A binder has to hold oily side chains against its target without stranding the polar groups nearby, which give up water on binding and need new partners. The site here, on the cell division protein ZapA from Loigolactobacillus, presents both kinds of chemistry: helices bearing leucines and isoleucines among polar side chains, and an adjoining loop.

The target sequence is: MAEQKRRFKVVIDGKSYIIIGDATDAHIQAVTQLVNEQLKQIKSLVPNLDDEQAAILLAINTVSDQLKQQATIEQLEKENKQLKQQSSASDDSDEKQRGN

The starting design, a 92-residue helical minibinder, is: SNEMRMLLELILLMVYQATDDEKRKKELKELGKNPDKAMDGDDEELEEYMIELFKHAKAAGPEMLEEVKSMIDFMPPEDKKKLQKALKKAES

The two are predicted to dock like this:
Amino acid sequence: MAEQKRRFKVVIDGKSYIIIGDATDAHIQAVTQLVNEQLKQIKSLVPNLDDEQAAILLAINTVSDQLKQQATIEQLEKENKQLKQQSSASDDSDEKQRGN
Amino acid sequence: SNEMRMLLELILLMVYQATDDEKRKKELKELGKNPDKAMDGDDEELEEYMIELFKHAKAAGPEMLEEVKSMIDFMPPEDKKKLQKALKKAES
Repeated sequence: MAEQKRRFKVVIDGKSYIIIGDATDAHIQAVTQLVNEQLKQIKSLVPNLDDEQAAILLAINTVSDQLKQQATIEQLEKENKQLKQQSSASDDSDEKQRGN
Repeated sequence: SNEMRMLLELILLMVYQATDDEKRKKELKELGKNPDKAMDGDDEELEEYMIELFKHAKAAGPEMLEEVKSMIDFMPPEDKKKLQKALKKAES
């Protein structure tokens, strides 16, 4: 289990970092690419930010998106459960429709 | 204030990411070149910056505009008053 953690050398905003994690090469490459694309976008949009401010802005924006995505997942799971209950109730409730 | 600057920069980024129209994206980039001038300028210049930003948020859609409104609610009262005034002008 602990032996599955690997070291990844990534380049972010022109600087090299070592990331230690339990992830695939494809995942790390995708994360690194997205981080670099988003930092480039931020610096193009707000050119007077220093590197620390740009990283903080990226972190805030990314965490905000993560929370929204989690809320959407929870809402979709709730709707899916309701639809499954309606479908099950409809199959079981030929008698219920007659009772109502 | 630094809190106001960070909020406006975050809103600019969110609106830019939500905007599909290339002309509006160029306008947003032009607006982003001036946040220091707006924050260093007088209250009228800051208000004009905020109104323009919030018009772009409105153009990006009702979901973006509602998110901006909720972010403004977390600001200190003095900043919130300025932001809400500009938001009302952008909506009119």

All structures and binding outcomes here are computational estimates, and none has been measured. Each design adds a few swaps to the incumbent, the best binder so far, and is compared with it. Swapped residues always belong to the binder.

At the start, the binder's first helix supplies most of the interface, using Glu9, Leu10, Leu12, Leu13, Tyr16 and Gln17. Its second helix reaches the target loop through Asp36, and its fourth offers Glu67 to target Lys68.

With Leu13Met + Gln17Glu, predicted affinity falls. In the incumbent, Leu13 nestles among target Ile42, Leu45, Leu57 and Asn61, while Gln17 hydrogen-bonds to target Gln41 and Asn61. The variant has no reliable pose, so its contacts are unknown. Methionine is more flexible than leucine, and glutamate replaces a hydrogen-bond donor with a charge; either could be costly.

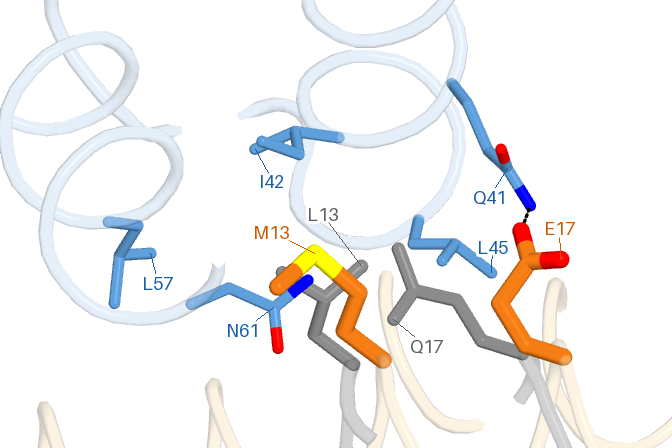
Leu13Met + Gln17Glu near target Gln41, Ile42, Leu45, Leu57 and Asn61, with old side chains gray, new ones orange and target residues blue. Dashes in these pictures mark polar contacts in a single prediction; the text goes by what most predictions agree on, which may be fewer bonds.

Leu10Ile + Leu12Phe + Asp36Glu is predicted to bind worse. Leu10 ordinarily rests on target Leu57, Ile60 and Asn61, Leu12 covers target Leu45, and Asp36 hydrogen-bonds to target Asn48. The swaps keep each residue's chemical class but alter branching, bulk or reach. Shape may therefore matter, though an uncertain pose leaves the cause open.

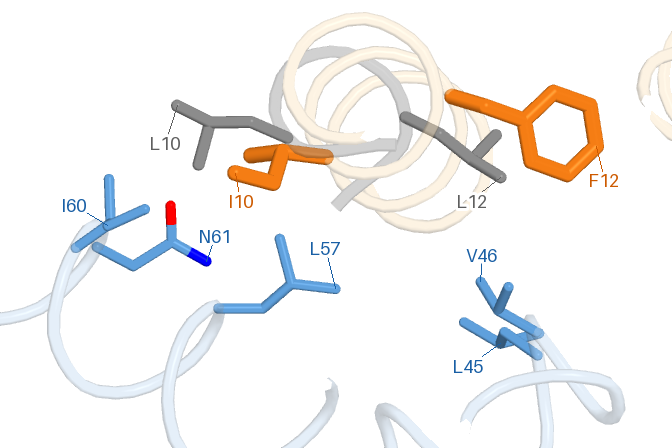
Leu10Ile + Leu12Phe beside target Leu45, Val46, Leu57, Ile60 and Asn61.

The predicted effect of Leu12Met + Gly32Ala is negative. Gly32, in the second helix, just grazes target Leu45, Val46 and Pro47, so even an added methyl group might crowd them. Methionine might also cover Leu45 less snugly than Leu12 does. The model cannot place this variant well enough to test either idea.

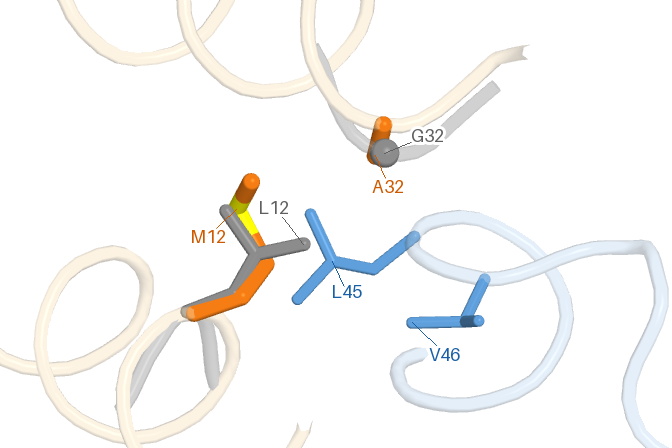
Gly32Ala + Leu12Met laid onto the earlier design's pose, with target Leu45 and Val46.

Tyr16Leu + Asp36Glu is computed to be unfavorable. Tyr16 lays a broad ring against target Gln41 and Leu45, a surface leucine cannot reproduce, and glutamate lengthens the side chain that meets target Asn48. No dependable pose emerges, and the two effects cannot be separated.

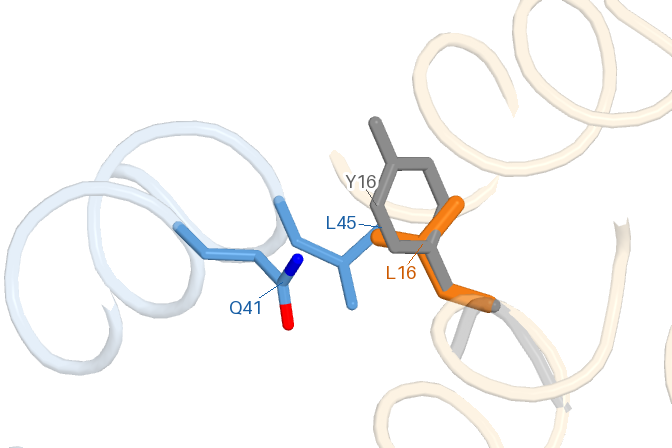
Tyr16Leu laid onto the earlier design's pose, with target Gln41 and Leu45.

For Glu9Pro + Tyr16Ala, predicted affinity drops. Glu9 leans on target Val46 in the incumbent. Proline lacks the backbone NH that a helix uses for hydrogen bonding, and alanine removes the ring covering target Gln41 and Leu45. Both are plausible liabilities, but the variant's placement is unresolved.

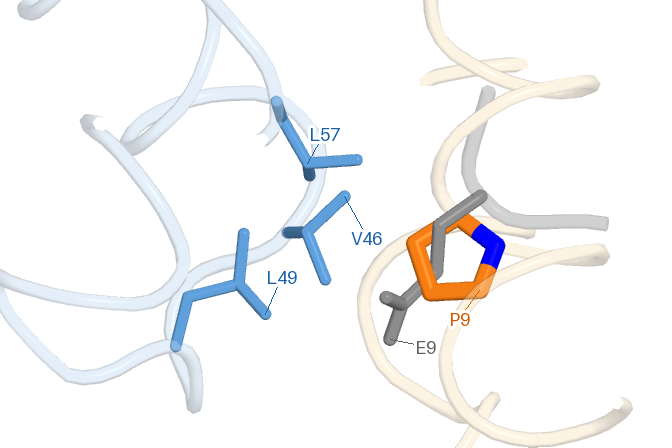
Glu9Pro near target Val46, Leu49 and Leu57.

Leu65Ala + Glu67Ile has a negative predicted effect. Glu67 lies against target Lys68 and forms a salt bridge with it, which isoleucine cannot do. Leu65, also in the fourth helix, has no regular target contact, though shrinking it could loosen the binder's fold. The pose is again uncertain, and the starting design remains the incumbent.

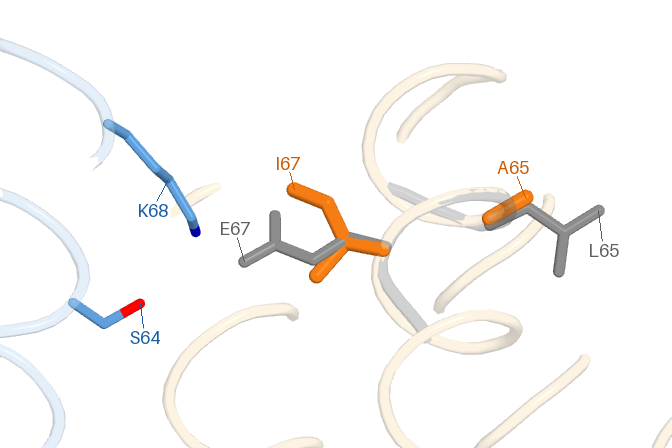
Glu67Ile + Leu65Ala laid onto the earlier design's pose, with target Ser64 and Lys68.

With Lys29His + Pro35Val, predicted affinity rises sharply. In the second helix, Lys29 only skims target Ser44 and Leu45, whereas His29 presses against both and hydrogen-bonds to the Ser44 backbone. A compact ring with polar nitrogens seems well suited to this partly oily spot. Val35 brushes target Val46, where proline had no regular contact, and may also steady the helix, so the credit cannot be divided. Glu67 loses its packing against target Lys68 but keeps the salt bridge. This design becomes the incumbent.

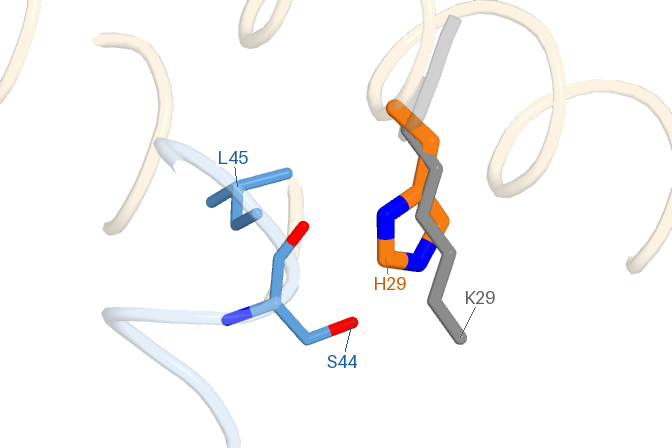
Lys29His beside target Ser44 and Leu45.

Met6Leu + Glu63Lys leaves predicted affinity essentially unchanged. Leucine gives up the faint contacts of Met6 with target Ile56, Leu57 and Ile60, and position 63 has no consistent target contact with either charge. Both positions seem to tolerate these swaps, but the incumbent stays.

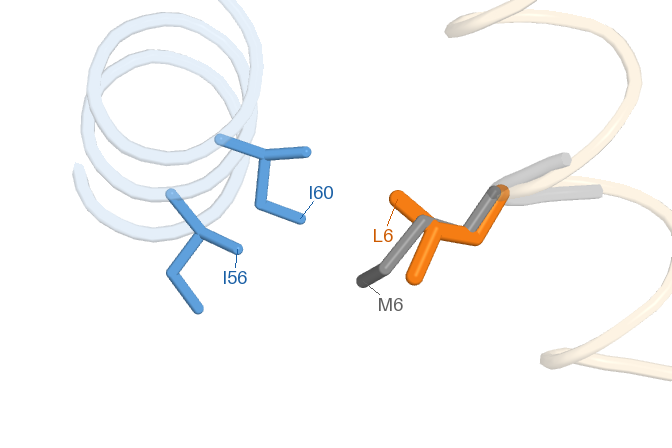
Met6Leu near target Ile56 and Ile60.

Met6Ile + Gly32Val is predicted to bind much worse. No trustworthy pose is found. Both new residues branch close to the backbone, which helices tend to dislike. Since losing the light contacts of Met6 was tolerated, suspicion falls on crowding between position 32 and the target loop. That would fit the earlier Gly32Ala design too, although neither isolates the glycine.

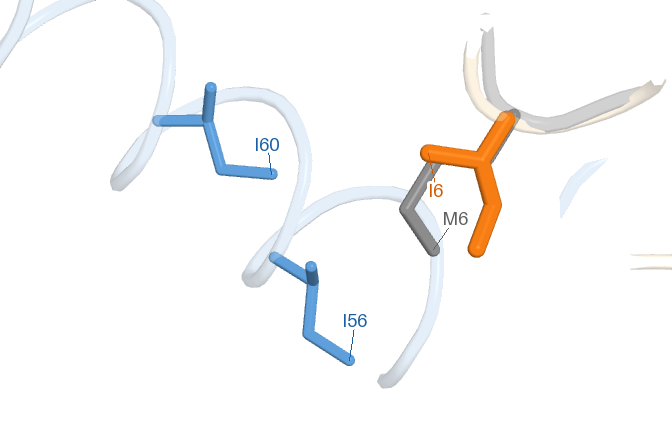
Met6Ile laid onto the earlier design's pose, with target Ile56 and Ile60.

Glu9Gln + Lys33Met + Val35Met is computed to be unfavorable. Gln9 keeps the contact with target Val46 and adds one with Leu57, while Met33 sits against target Pro47 as lysine did. Met35 loses valine's light touch on Val46. These small shifts do not clearly explain the decline.

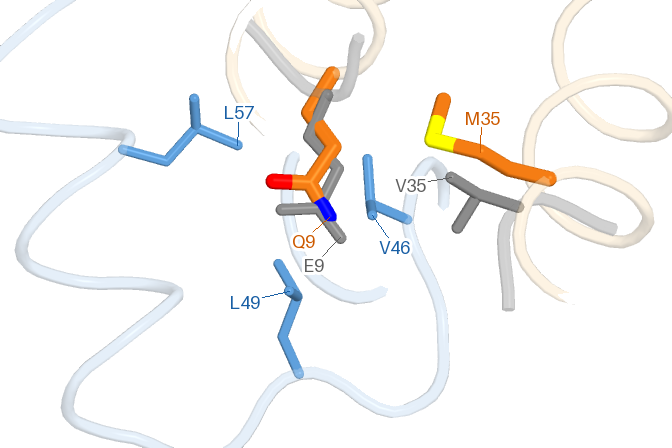
Glu9Gln + Val35Met near target Val46, Leu49 and Leu57.

Met14Gln + Lys33Ala + Glu67Asp is computed to be favorable. Met14, in the first helix, hardly reaches target Asn61, but Gln14 hydrogen-bonds to both Asn61 and Ser64. An amide can donate and accept hydrogen bonds, making this a likely, though unisolated, source of the gain. Ala33 trades lysine's packing on target Pro47 for glancing contacts with Leu45, Pro47 and Asn48, and the shorter Asp67 preserves the salt bridge to target Lys68. All three swaps pass into the new incumbent.

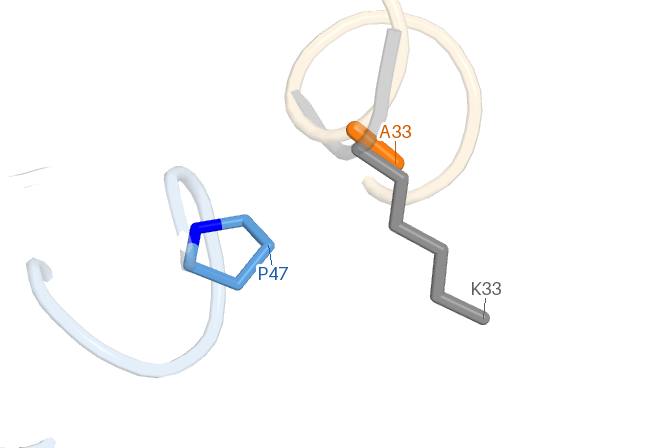
Lys33Ala beside target Pro47.

After Gln14His + Gln17Asn, predicted affinity falls steeply. His14 only brushes target Asn61 and Ser64, without glutamine's hydrogen bonds. Asn17, one carbon shorter than glutamine, still bonds to target Gln41 but no longer to Asn61. Binder Leu10 also loses its packing on Asn61, and Leu13 its packing on target Leu57. Polarity alone seems insufficient here: the groups need the right reach and geometry.

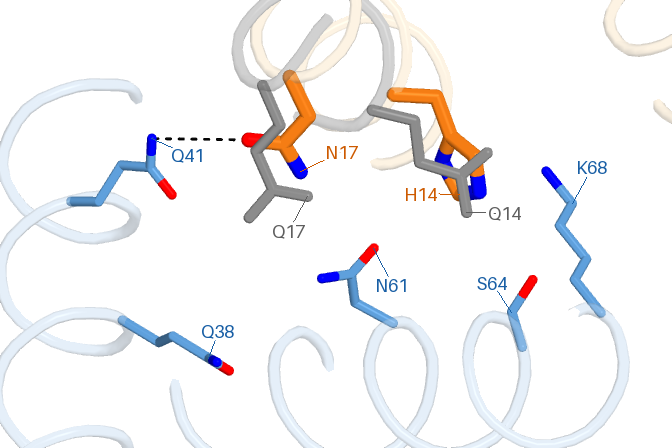
Gln17Asn + Gln14His with target Gln38, Gln41, Asn61, Ser64 and Lys68.

Tyr16Phe + Ala33Gly is predicted to bind worse. Phe16 still covers target Gln41 and Leu45, while Gly33 loses a slight contact with target Asn48. Target Leu57 now meets binder Glu9 and no longer Leu13, hinting at a shift in seating. The missing hydroxyl or glycine's weak helix-forming tendency could be responsible.

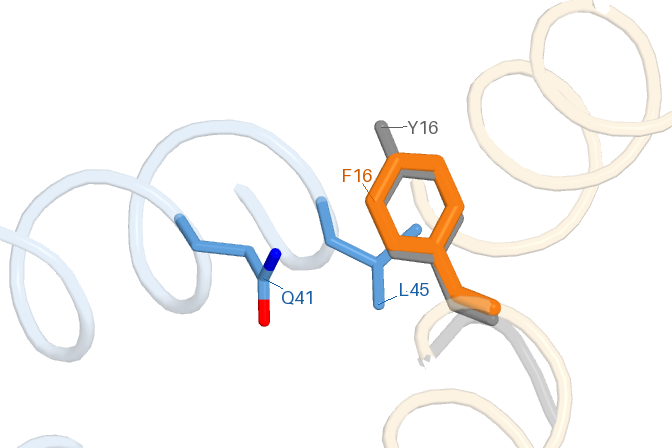
Tyr16Phe against target Gln41 and Leu45.

The predicted effect of Leu28Val + Asp36Gln is negative. Val28 grazes target Leu45 just as leucine did. Gln36 keeps the hydrogen bond to target Asn48 but packs against Val46 in place of Asn48, and binder His29 gains a hydrogen bond to target Ser44. The contacts offer no clear reason for the loss; valine may simply suit the second helix less well.

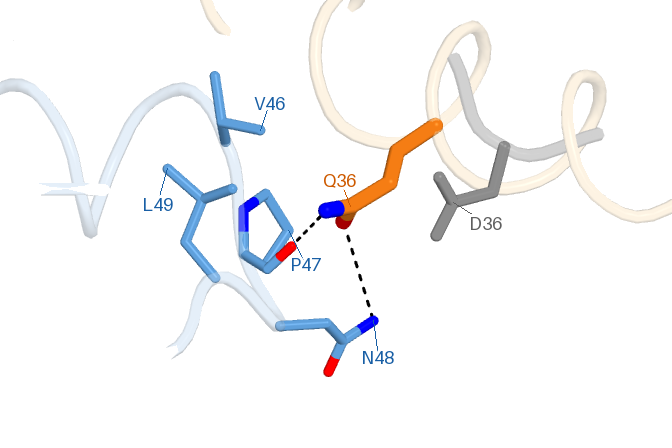
Asp36Gln beside target Val46, Pro47, Asn48 and Leu49.

With Glu9Arg + Leu13Asp, predicted affinity falls a long way. The variant has no credible pose. Aspartate would put a charge where Leu13 meets target Ile42, Leu45 and Leu57, whose hydrocarbon side chains cannot replace its lost water. That is the likelier problem, although reversing the charge beside target Val46 may contribute.

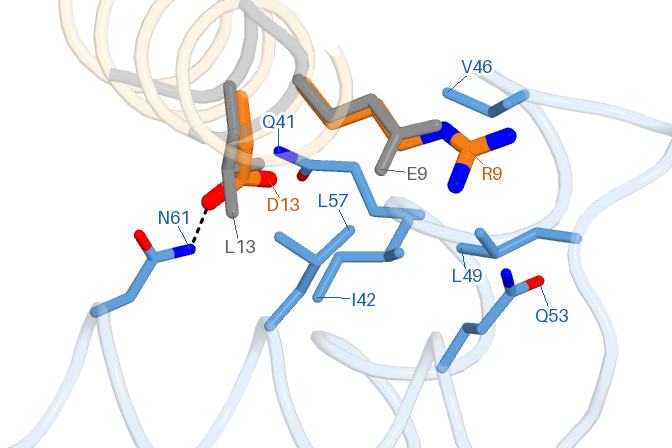
Leu13Asp + Glu9Arg with target Gln41, Ile42, Val46, Leu49, Leu57 and Asn61.

Arg5Glu + Ile51Val is predicted to bind better. Neither position, in the first and third helices respectively, has a persistent target contact before or after. The contacts therefore do not explain the gain, which might come from overall charge or the binder's internal packing. This design becomes the incumbent.

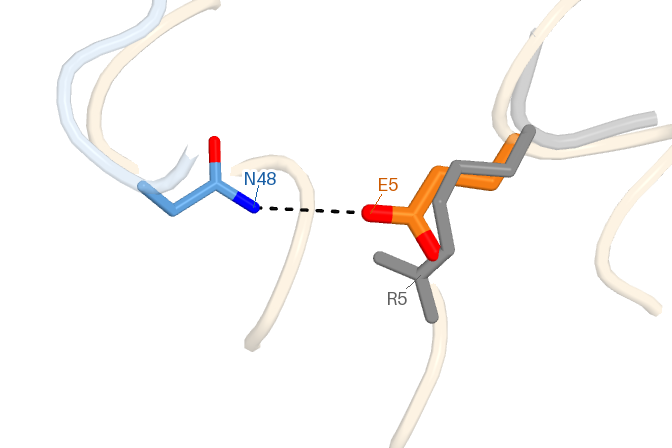
Arg5Glu with target Asn48.

That incumbent is the best design overall, with a confidently modelled interface and a predicted affinity far above the start's. It carries Arg5Glu + Met14Gln + Lys29His + Lys33Ala + Pro35Val + Ile51Val + Glu67Asp.

Its sequence is: SNEMEMLLELILLQVYQATDDEKRKKELHELGANVDKAMDGDDEELEEYMVELFKHAKAAGPEMLEDVKSMIDFMPPEDKKKLQKALKKAES

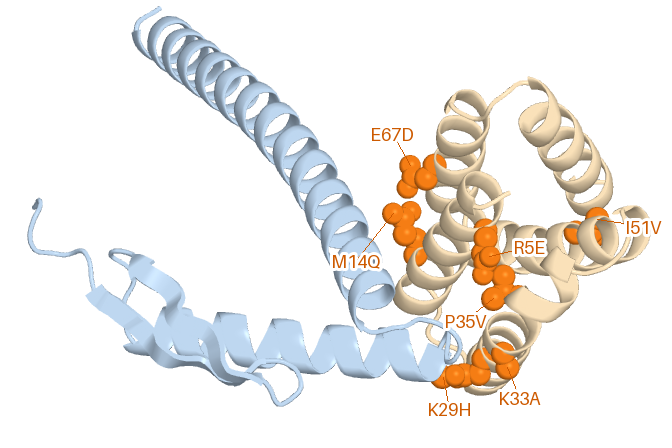
The whole final complex, with the target pale blue, the binder pale orange and the side chains that differ from the start as orange spheres.

Because every design combines swaps, what the predictions favor is a pattern more than a set of separate rules. They favor a hydrophobic center on the binder's first helix, with leucines at 10, 12 and 13 covering target Ile42, Leu45, Leu57 and Ile60, and tyrosine at 16 over target Gln41 and Leu45. Beside it, glutamines at 14 and 17 have the reach to hydrogen-bond with target Gln41, Asn61 and Ser64. Around the edges, they favor histidine at 29 for the target's Ser44 backbone, glutamate at 9 against target Val46, aspartate at 36 for target Asn48, and an acidic residue at 67 facing target Lys68.

The predictions argue against a charge at binder position 13, proline within the first helix, a shortened or reshaped glutamine pair, anything larger than glycine at 32, and a longer side chain at 36. Even swaps that look conservative deserve caution where the binder already fits the target closely.